# Substitutions in a minibinder against an archaeal ArnR1-like protein

Target, an ArnR1-like winged helix-turn-helix domain-containing protein (possibly a single domain of it): MDWNLISLITSSKIRFKVLTRLNKSKFTPTELSKELEIHISAISRTLSELTEKELINCLTDKRTKFKYYGISEKGKEILKKINEETKVNSD

Starting binder, 76 residues: SAAAELEAALERLMRLLLRMVLRNDPSDEAREAFHRAVQLVSRDFRNPRKVREAIRLVESSKGDARAFRRIVEVLA

The site comprised the target's N-terminal region, from Trp3 to Phe16, and its C-terminal region around Ile82, Glu85 and Thr86. Binder helix 1 lay against target Trp3 and the C-terminal residues, while helix 2 ran along target Ser7, Leu8 and Ser11. All structures and effects described here were computed, and none was measured experimentally. Each step made one substitution in the current lead, the best design up to that point, and was compared with it.

## Helix 1 and the edges of the site

In step 1, Leu22Ile improved the modelled interface. Both side chains, on binder helix 1, packed against target Phe16, Ile82 and Thr86. Elsewhere, binder Arg19 and Asp28 gained hydrogen bonds to the backbones of target Glu85 and Lys13, respectively, and binder Arg31 no longer placed its positive charge near that of Lys13. The β-branched isoleucine may have seated the helices more favorably, although binder Leu18 lost contact with target Thr10. This variant became the current lead.

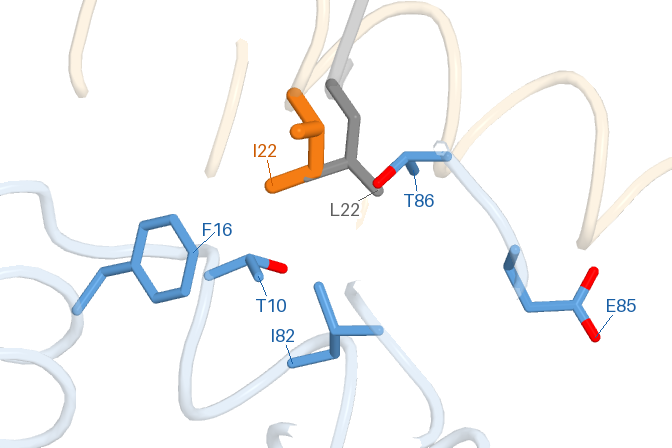
Leu22Ile with target Phe16, Ile82 and Thr86, showing the old side chain in gray, the new one in orange and target residues in blue. These views use one predicted model apiece and draw its polar contacts as dashes; a bond that most other predictions lack is treated as absent in the text.

Step 2, Leu18Phe, gave a poorer predicted binder. The helix 1 leucine had packed on target Trp3, Ile6 and Glu85, and the ring additionally reached Thr10 and Ile82. However, binder Ile22 lost Phe16 and Ile82, and Arg19 lost its backbone hydrogen bond, suggesting that the larger residue crowded its neighbors.

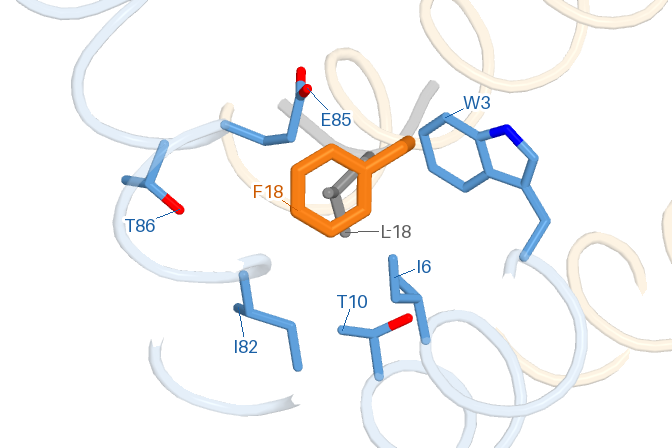
Leu18Phe among target Trp3, Ile6, Thr10, Ile82 and Glu85.

Ser42Thr, in step 3, left predicted affinity essentially unchanged. On helix 2, serine had only grazed target Asn4, whereas threonine hydrogen-bonded to it. This peripheral bond apparently added little, and serine was retained.

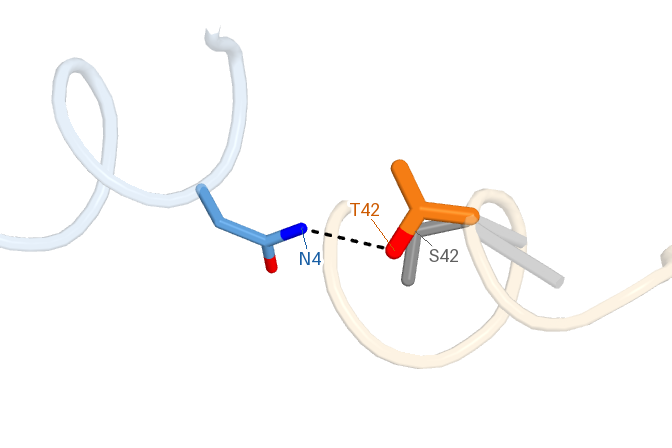
Ser42Thr beside target Asn4.

With Arg19Tyr in step 4, predicted affinity fell. Tyrosine packed on target Thr86 and Val88 but gave up the hydrogen bond from helix 1 to the Glu85 backbone. Binder Asp28 also lost its bond to target Lys13. A flexible, positively charged donor probably suited the end of this target helix better than an aromatic ring.

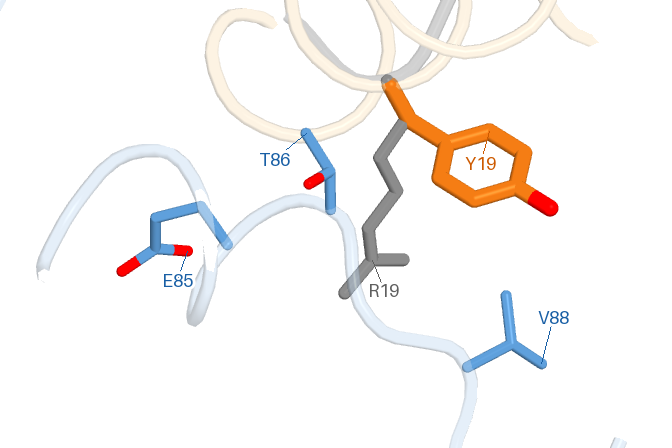
Arg19Tyr with target Glu85, Thr86 and Val88.

Step 5 introduced Pro26Asp, which was predicted to be damaging. Both residues, in the loop between helices 1 and 2, made only marginal contact with target Lys13. The backbone of binder Asp25 gained a hydrogen bond to Lys13, but Asp28 lost its own, and Ile22 left target Phe16 and Ile82. Proline's rigidity may have held the flanking residues in position.

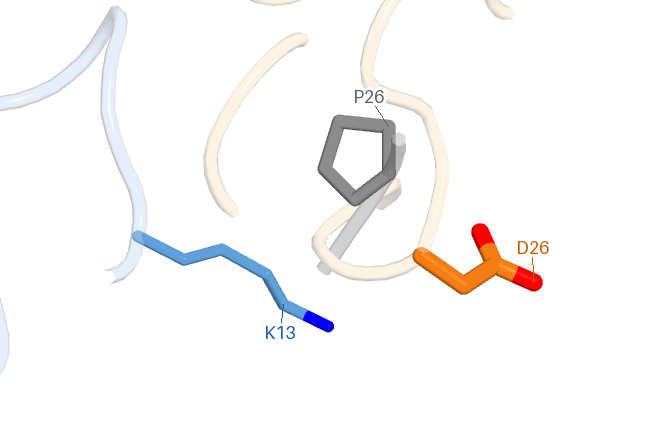
Pro26Asp near target Lys13.

## Contacts around target Trp3, Ser7 and Ser11

The modelled interface deteriorated with His35Phe in step 6. Phenylalanine preserved the packing of helix 2 on target Ser7, Leu8 and Ser11, but its ring could not reproduce histidine's hydrogen bond to Ser7. That loss was a likely cause, and the bond from binder Asp28 to target Lys13 also disappeared.

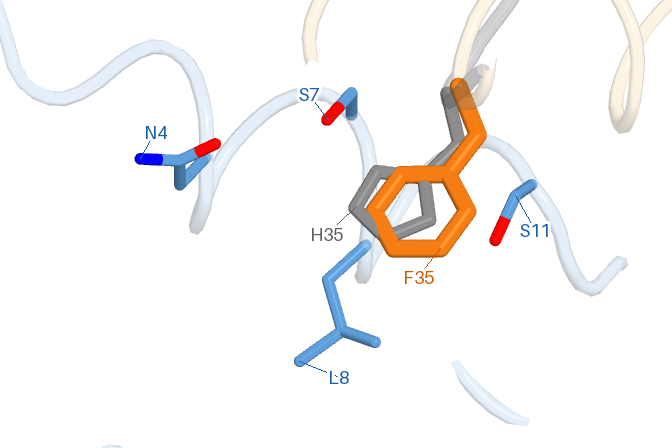
His35Phe against target Ser7, Leu8 and Ser11.

Phe34His, in step 7, was expected to reduce affinity. Either ring on helix 2 packed against target Ser7, so the direct contact did not explain the difference. Binder Asp28 lost its hydrogen bond, and Arg31 again approached the like charge of target Lys13. A polar ring that gained no bond to the target may have been unfavorable here.

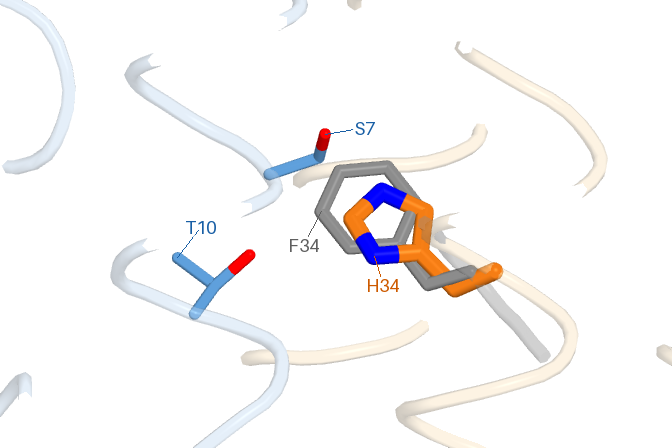
Phe34His with target Ser7 and Thr10.

Step 8, Arg15Asn, lowered predicted affinity. The helix 1 arginine had packed on target Trp3 and Glu85 and formed a salt bridge with the latter. The shorter, neutral asparagine kept Trp3 and hydrogen-bonded to target Lys81, but lost Glu85. Binder Arg19 and Asp28 also lost their backbone bonds. A new salt bridge between binder Asp25 and target Lys13 apparently did not compensate.

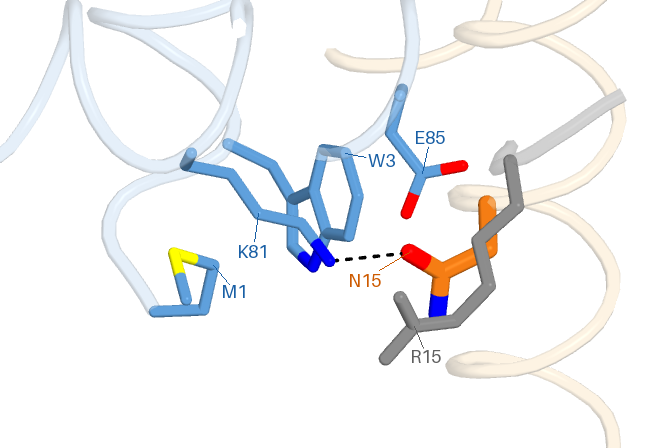
Arg15Asn with target Trp3, Lys81 and Glu85.

In step 9, Arg31Lys produced a much poorer predicted binder. From helix 2, arginine had hydrogen-bonded to the backbone of target Thr10 and packed on Ser11 and Lys13. Lysine kept only the Ser11 packing and placed its charge near Lys13, while binder Ile22 lost target Phe16 and Ile82. Since the charge was conserved, the reach and hydrogen-bonding geometry of the guanidinium group probably mattered.

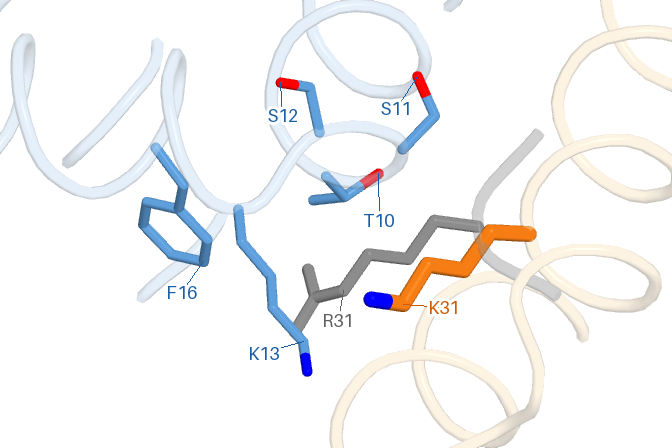
Arg31Lys with target Thr10, Ser11 and Lys13.

Glu32Asn was predicted to be tolerated in step 10, with no clear gain, and was not adopted. Both residues lay on helix 2 at the rim of the interface and scarcely reached target Ser11. Other contacts were unaffected.

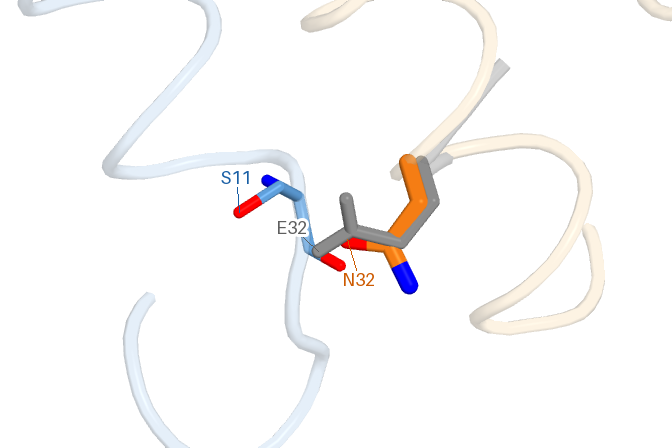
Glu32Asn near target Ser11.

Step 11 placed Glu32Arg at the same position, and predicted affinity rose. Arginine also only brushed target Ser11, while binder Leu18 lost its packing on target Glu85 and His35 lost that on Ser11. These contacts did not explain the gain. Because asparagine had made no difference, removing the negative charge seemed insufficient, and arginine's positive charge or length may have contributed. This variant, carrying Ile22 and Arg32, became the current lead.

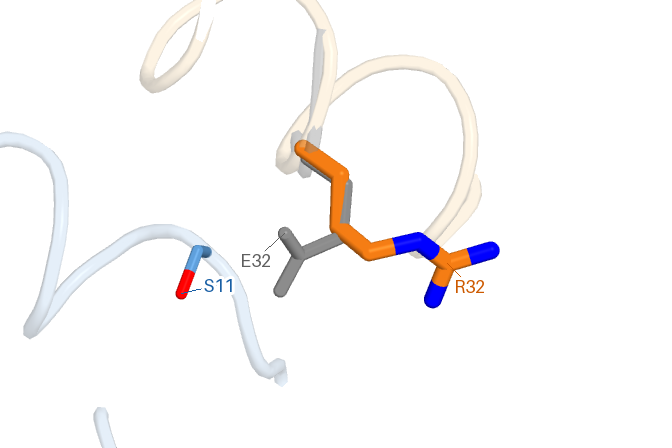
Glu32Arg near target Ser11.

## The periphery and helix 3

Ser42Asn, in step 12, had no appreciable effect on the modelled interface. In the current lead, Ser42 on helix 2 now hydrogen-bonded to target Asn4, which asparagine only grazed. Together with step 3, this suggested that the bond could be gained or lost with little consequence. Serine stayed.

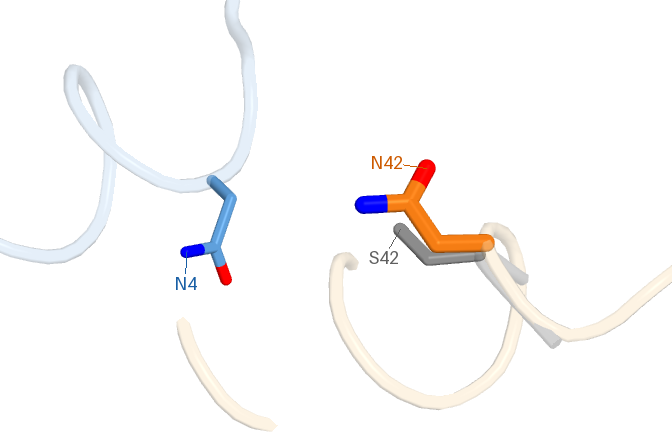
Ser42Asn beside target Asn4.

In step 13, Val58Ala was predicted to be neutral and was not carried forward. Neither side chain on helix 3 made lasting contact with the target. Binder Leu18 regained its packing on target Glu85 without evident benefit.

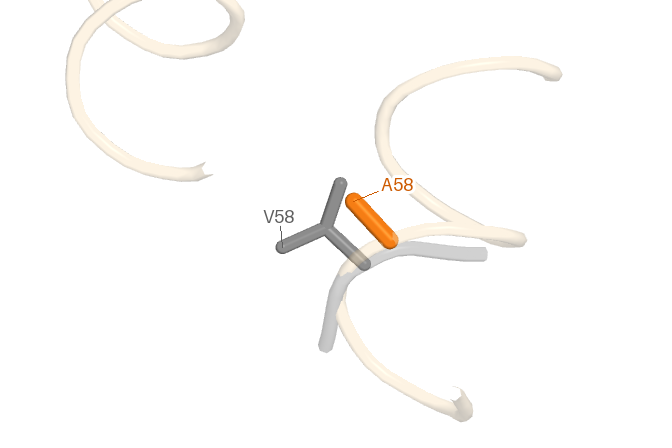
Val58Ala, with no target residue close enough to be drawn.

Predicted affinity was similar after Arg23Leu in step 14. In the starting design, this helix 1 arginine had hydrogen-bonded to the backbone of target Val88, but in the current lead it only skimmed Thr86, Lys87 and Val88. Leucine made no persistent contact, so little appeared to be lost. The lead kept arginine.

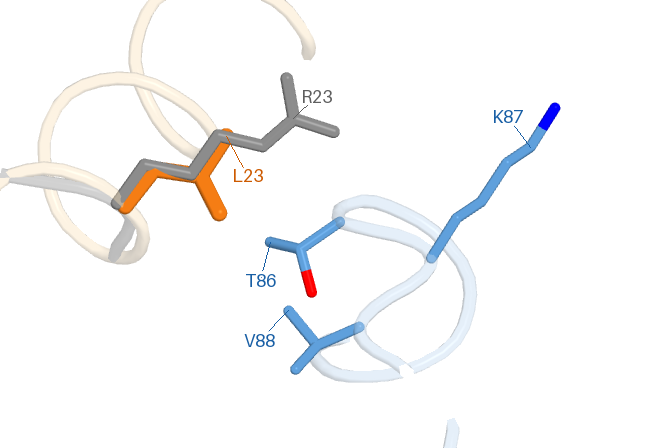
Arg23Leu near target Thr86, Lys87 and Val88.

Step 15, Glu7Arg, yielded neither a better nor a poorer predicted binder and was set aside. This position, early in helix 1, did not steadily engage the target with either charge. Replacing glutamate with arginine was therefore not helpful everywhere on the binder.

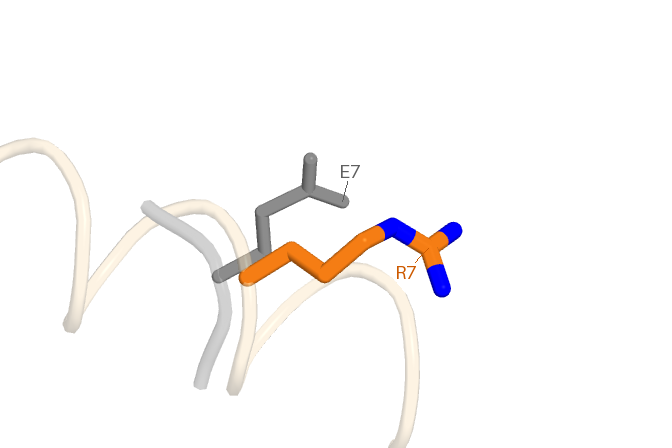
Glu7Arg, with no target residue near enough to be shown.

## The binding face of helix 2

His35Leu was expected to reduce affinity in step 16. Leucine packed on target Ser7 and Ser11 but lost Leu8 and the hydrogen bond to Ser7, and a salt bridge gained between binder Arg19 and target Glu85 did not offset the change. Aromatic and aliphatic replacements had now both given poorer predictions, supporting a role for histidine's polar bond.

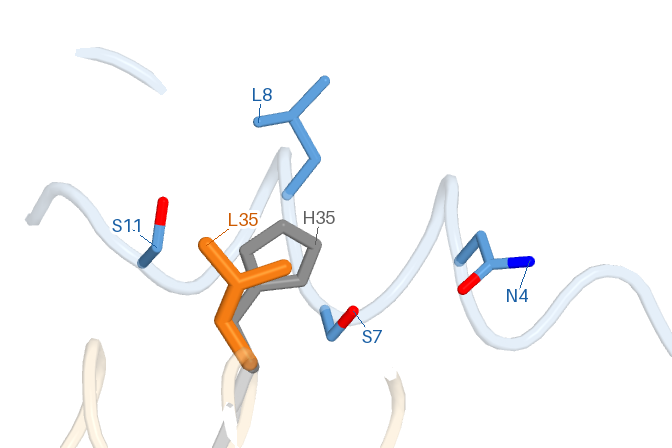
His35Leu against target Ser7, Leu8 and Ser11.

In step 17, Phe34Ala was predicted to be tolerated, though without advantage, and phenylalanine was kept. Alanine lost the contact with target Ser7, and binder Arg31 and Val38 lost packing on target Thr10 and Asn4, respectively. The ring thus seemed dispensable, implying that the penalty in step 7 came from introducing histidine rather than from removing phenylalanine.

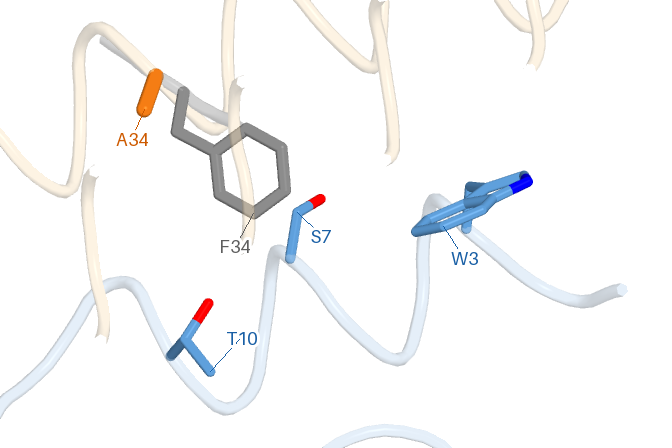
Phe34Ala with target Trp3, Ser7 and Thr10.

With Asp28Tyr in step 18, the modelled interface deteriorated sharply. Aspartate, near the start of helix 2, had packed on target Ser12 and hydrogen-bonded to the Lys13 backbone, whereas tyrosine made no stable contact. Helix 1 packing also shifted, with binder Leu18 and Arg19 leaving target Thr86 and Ile22 leaving Phe16. A compact carboxylate probably fitted this backbone site in a way the bulky ring could not.

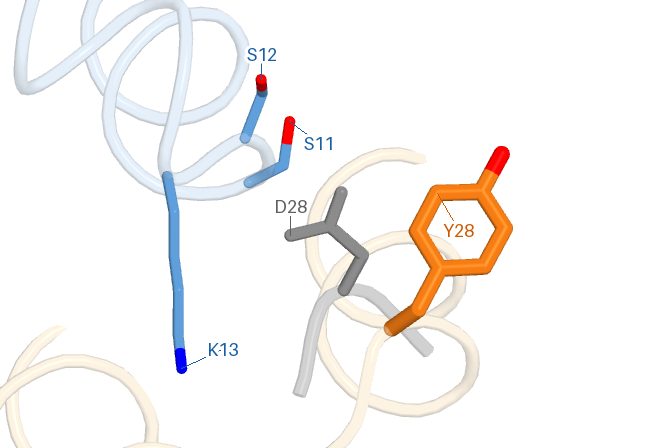
Asp28Tyr near target Ser11, Ser12 and Lys13.

## The resulting interface

The best design overall was that of step 11, carrying Leu22Ile+Glu32Arg. It was a far better predicted binder than the starting design, and its interface was modelled with confidence.

Final binder: SAAAELEAALERLMRLLLRMVIRNDPSDEARRAFHRAVQLVSRDFRNPRKVREAIRLVESSKGDARAFRRIVEVLA

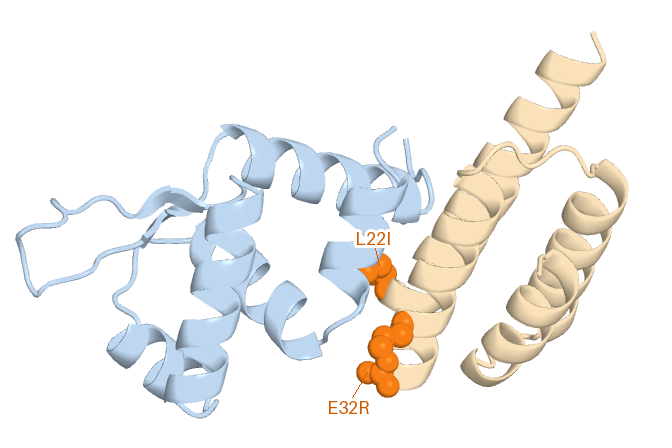
The final complex, with the target in pale blue, the binder in pale orange and the side chains that differ from the start as orange spheres.

On helix 1, the predictions favored moderately sized aliphatic residues: Leu18 against target Trp3, Ile6 and Thr86, and Ile22 against Phe16, Ile82 and Thr86. They also favored arginines at binder positions 15 and 19, engaging the side chain and backbone of target Glu85. Binder Glu11, Met14 and Val38 packed around target Trp3 but were not varied.

On helix 2, the predictions favored specific polar partners: Asp28 for the backbone of target Lys13, Arg31 for the backbone of Thr10, and His35 for Ser7. Binder Pro26 was preferred in the preceding loop, as was Arg32 at the rim, for reasons the contacts left unclear. Binder positions 7, 23, 42 and 58 accepted the substitutions tried, and position 34 accepted alanine but not histidine.

The changes most strongly disfavored were tyrosine at position 28 and lysine at 31. The predictions also argued against aromatic rings at 18 and 19, a short neutral residue at 15 and nonpolar residues at 35. In these models, extra packing did not make up for the loss of well-placed hydrogen bonds.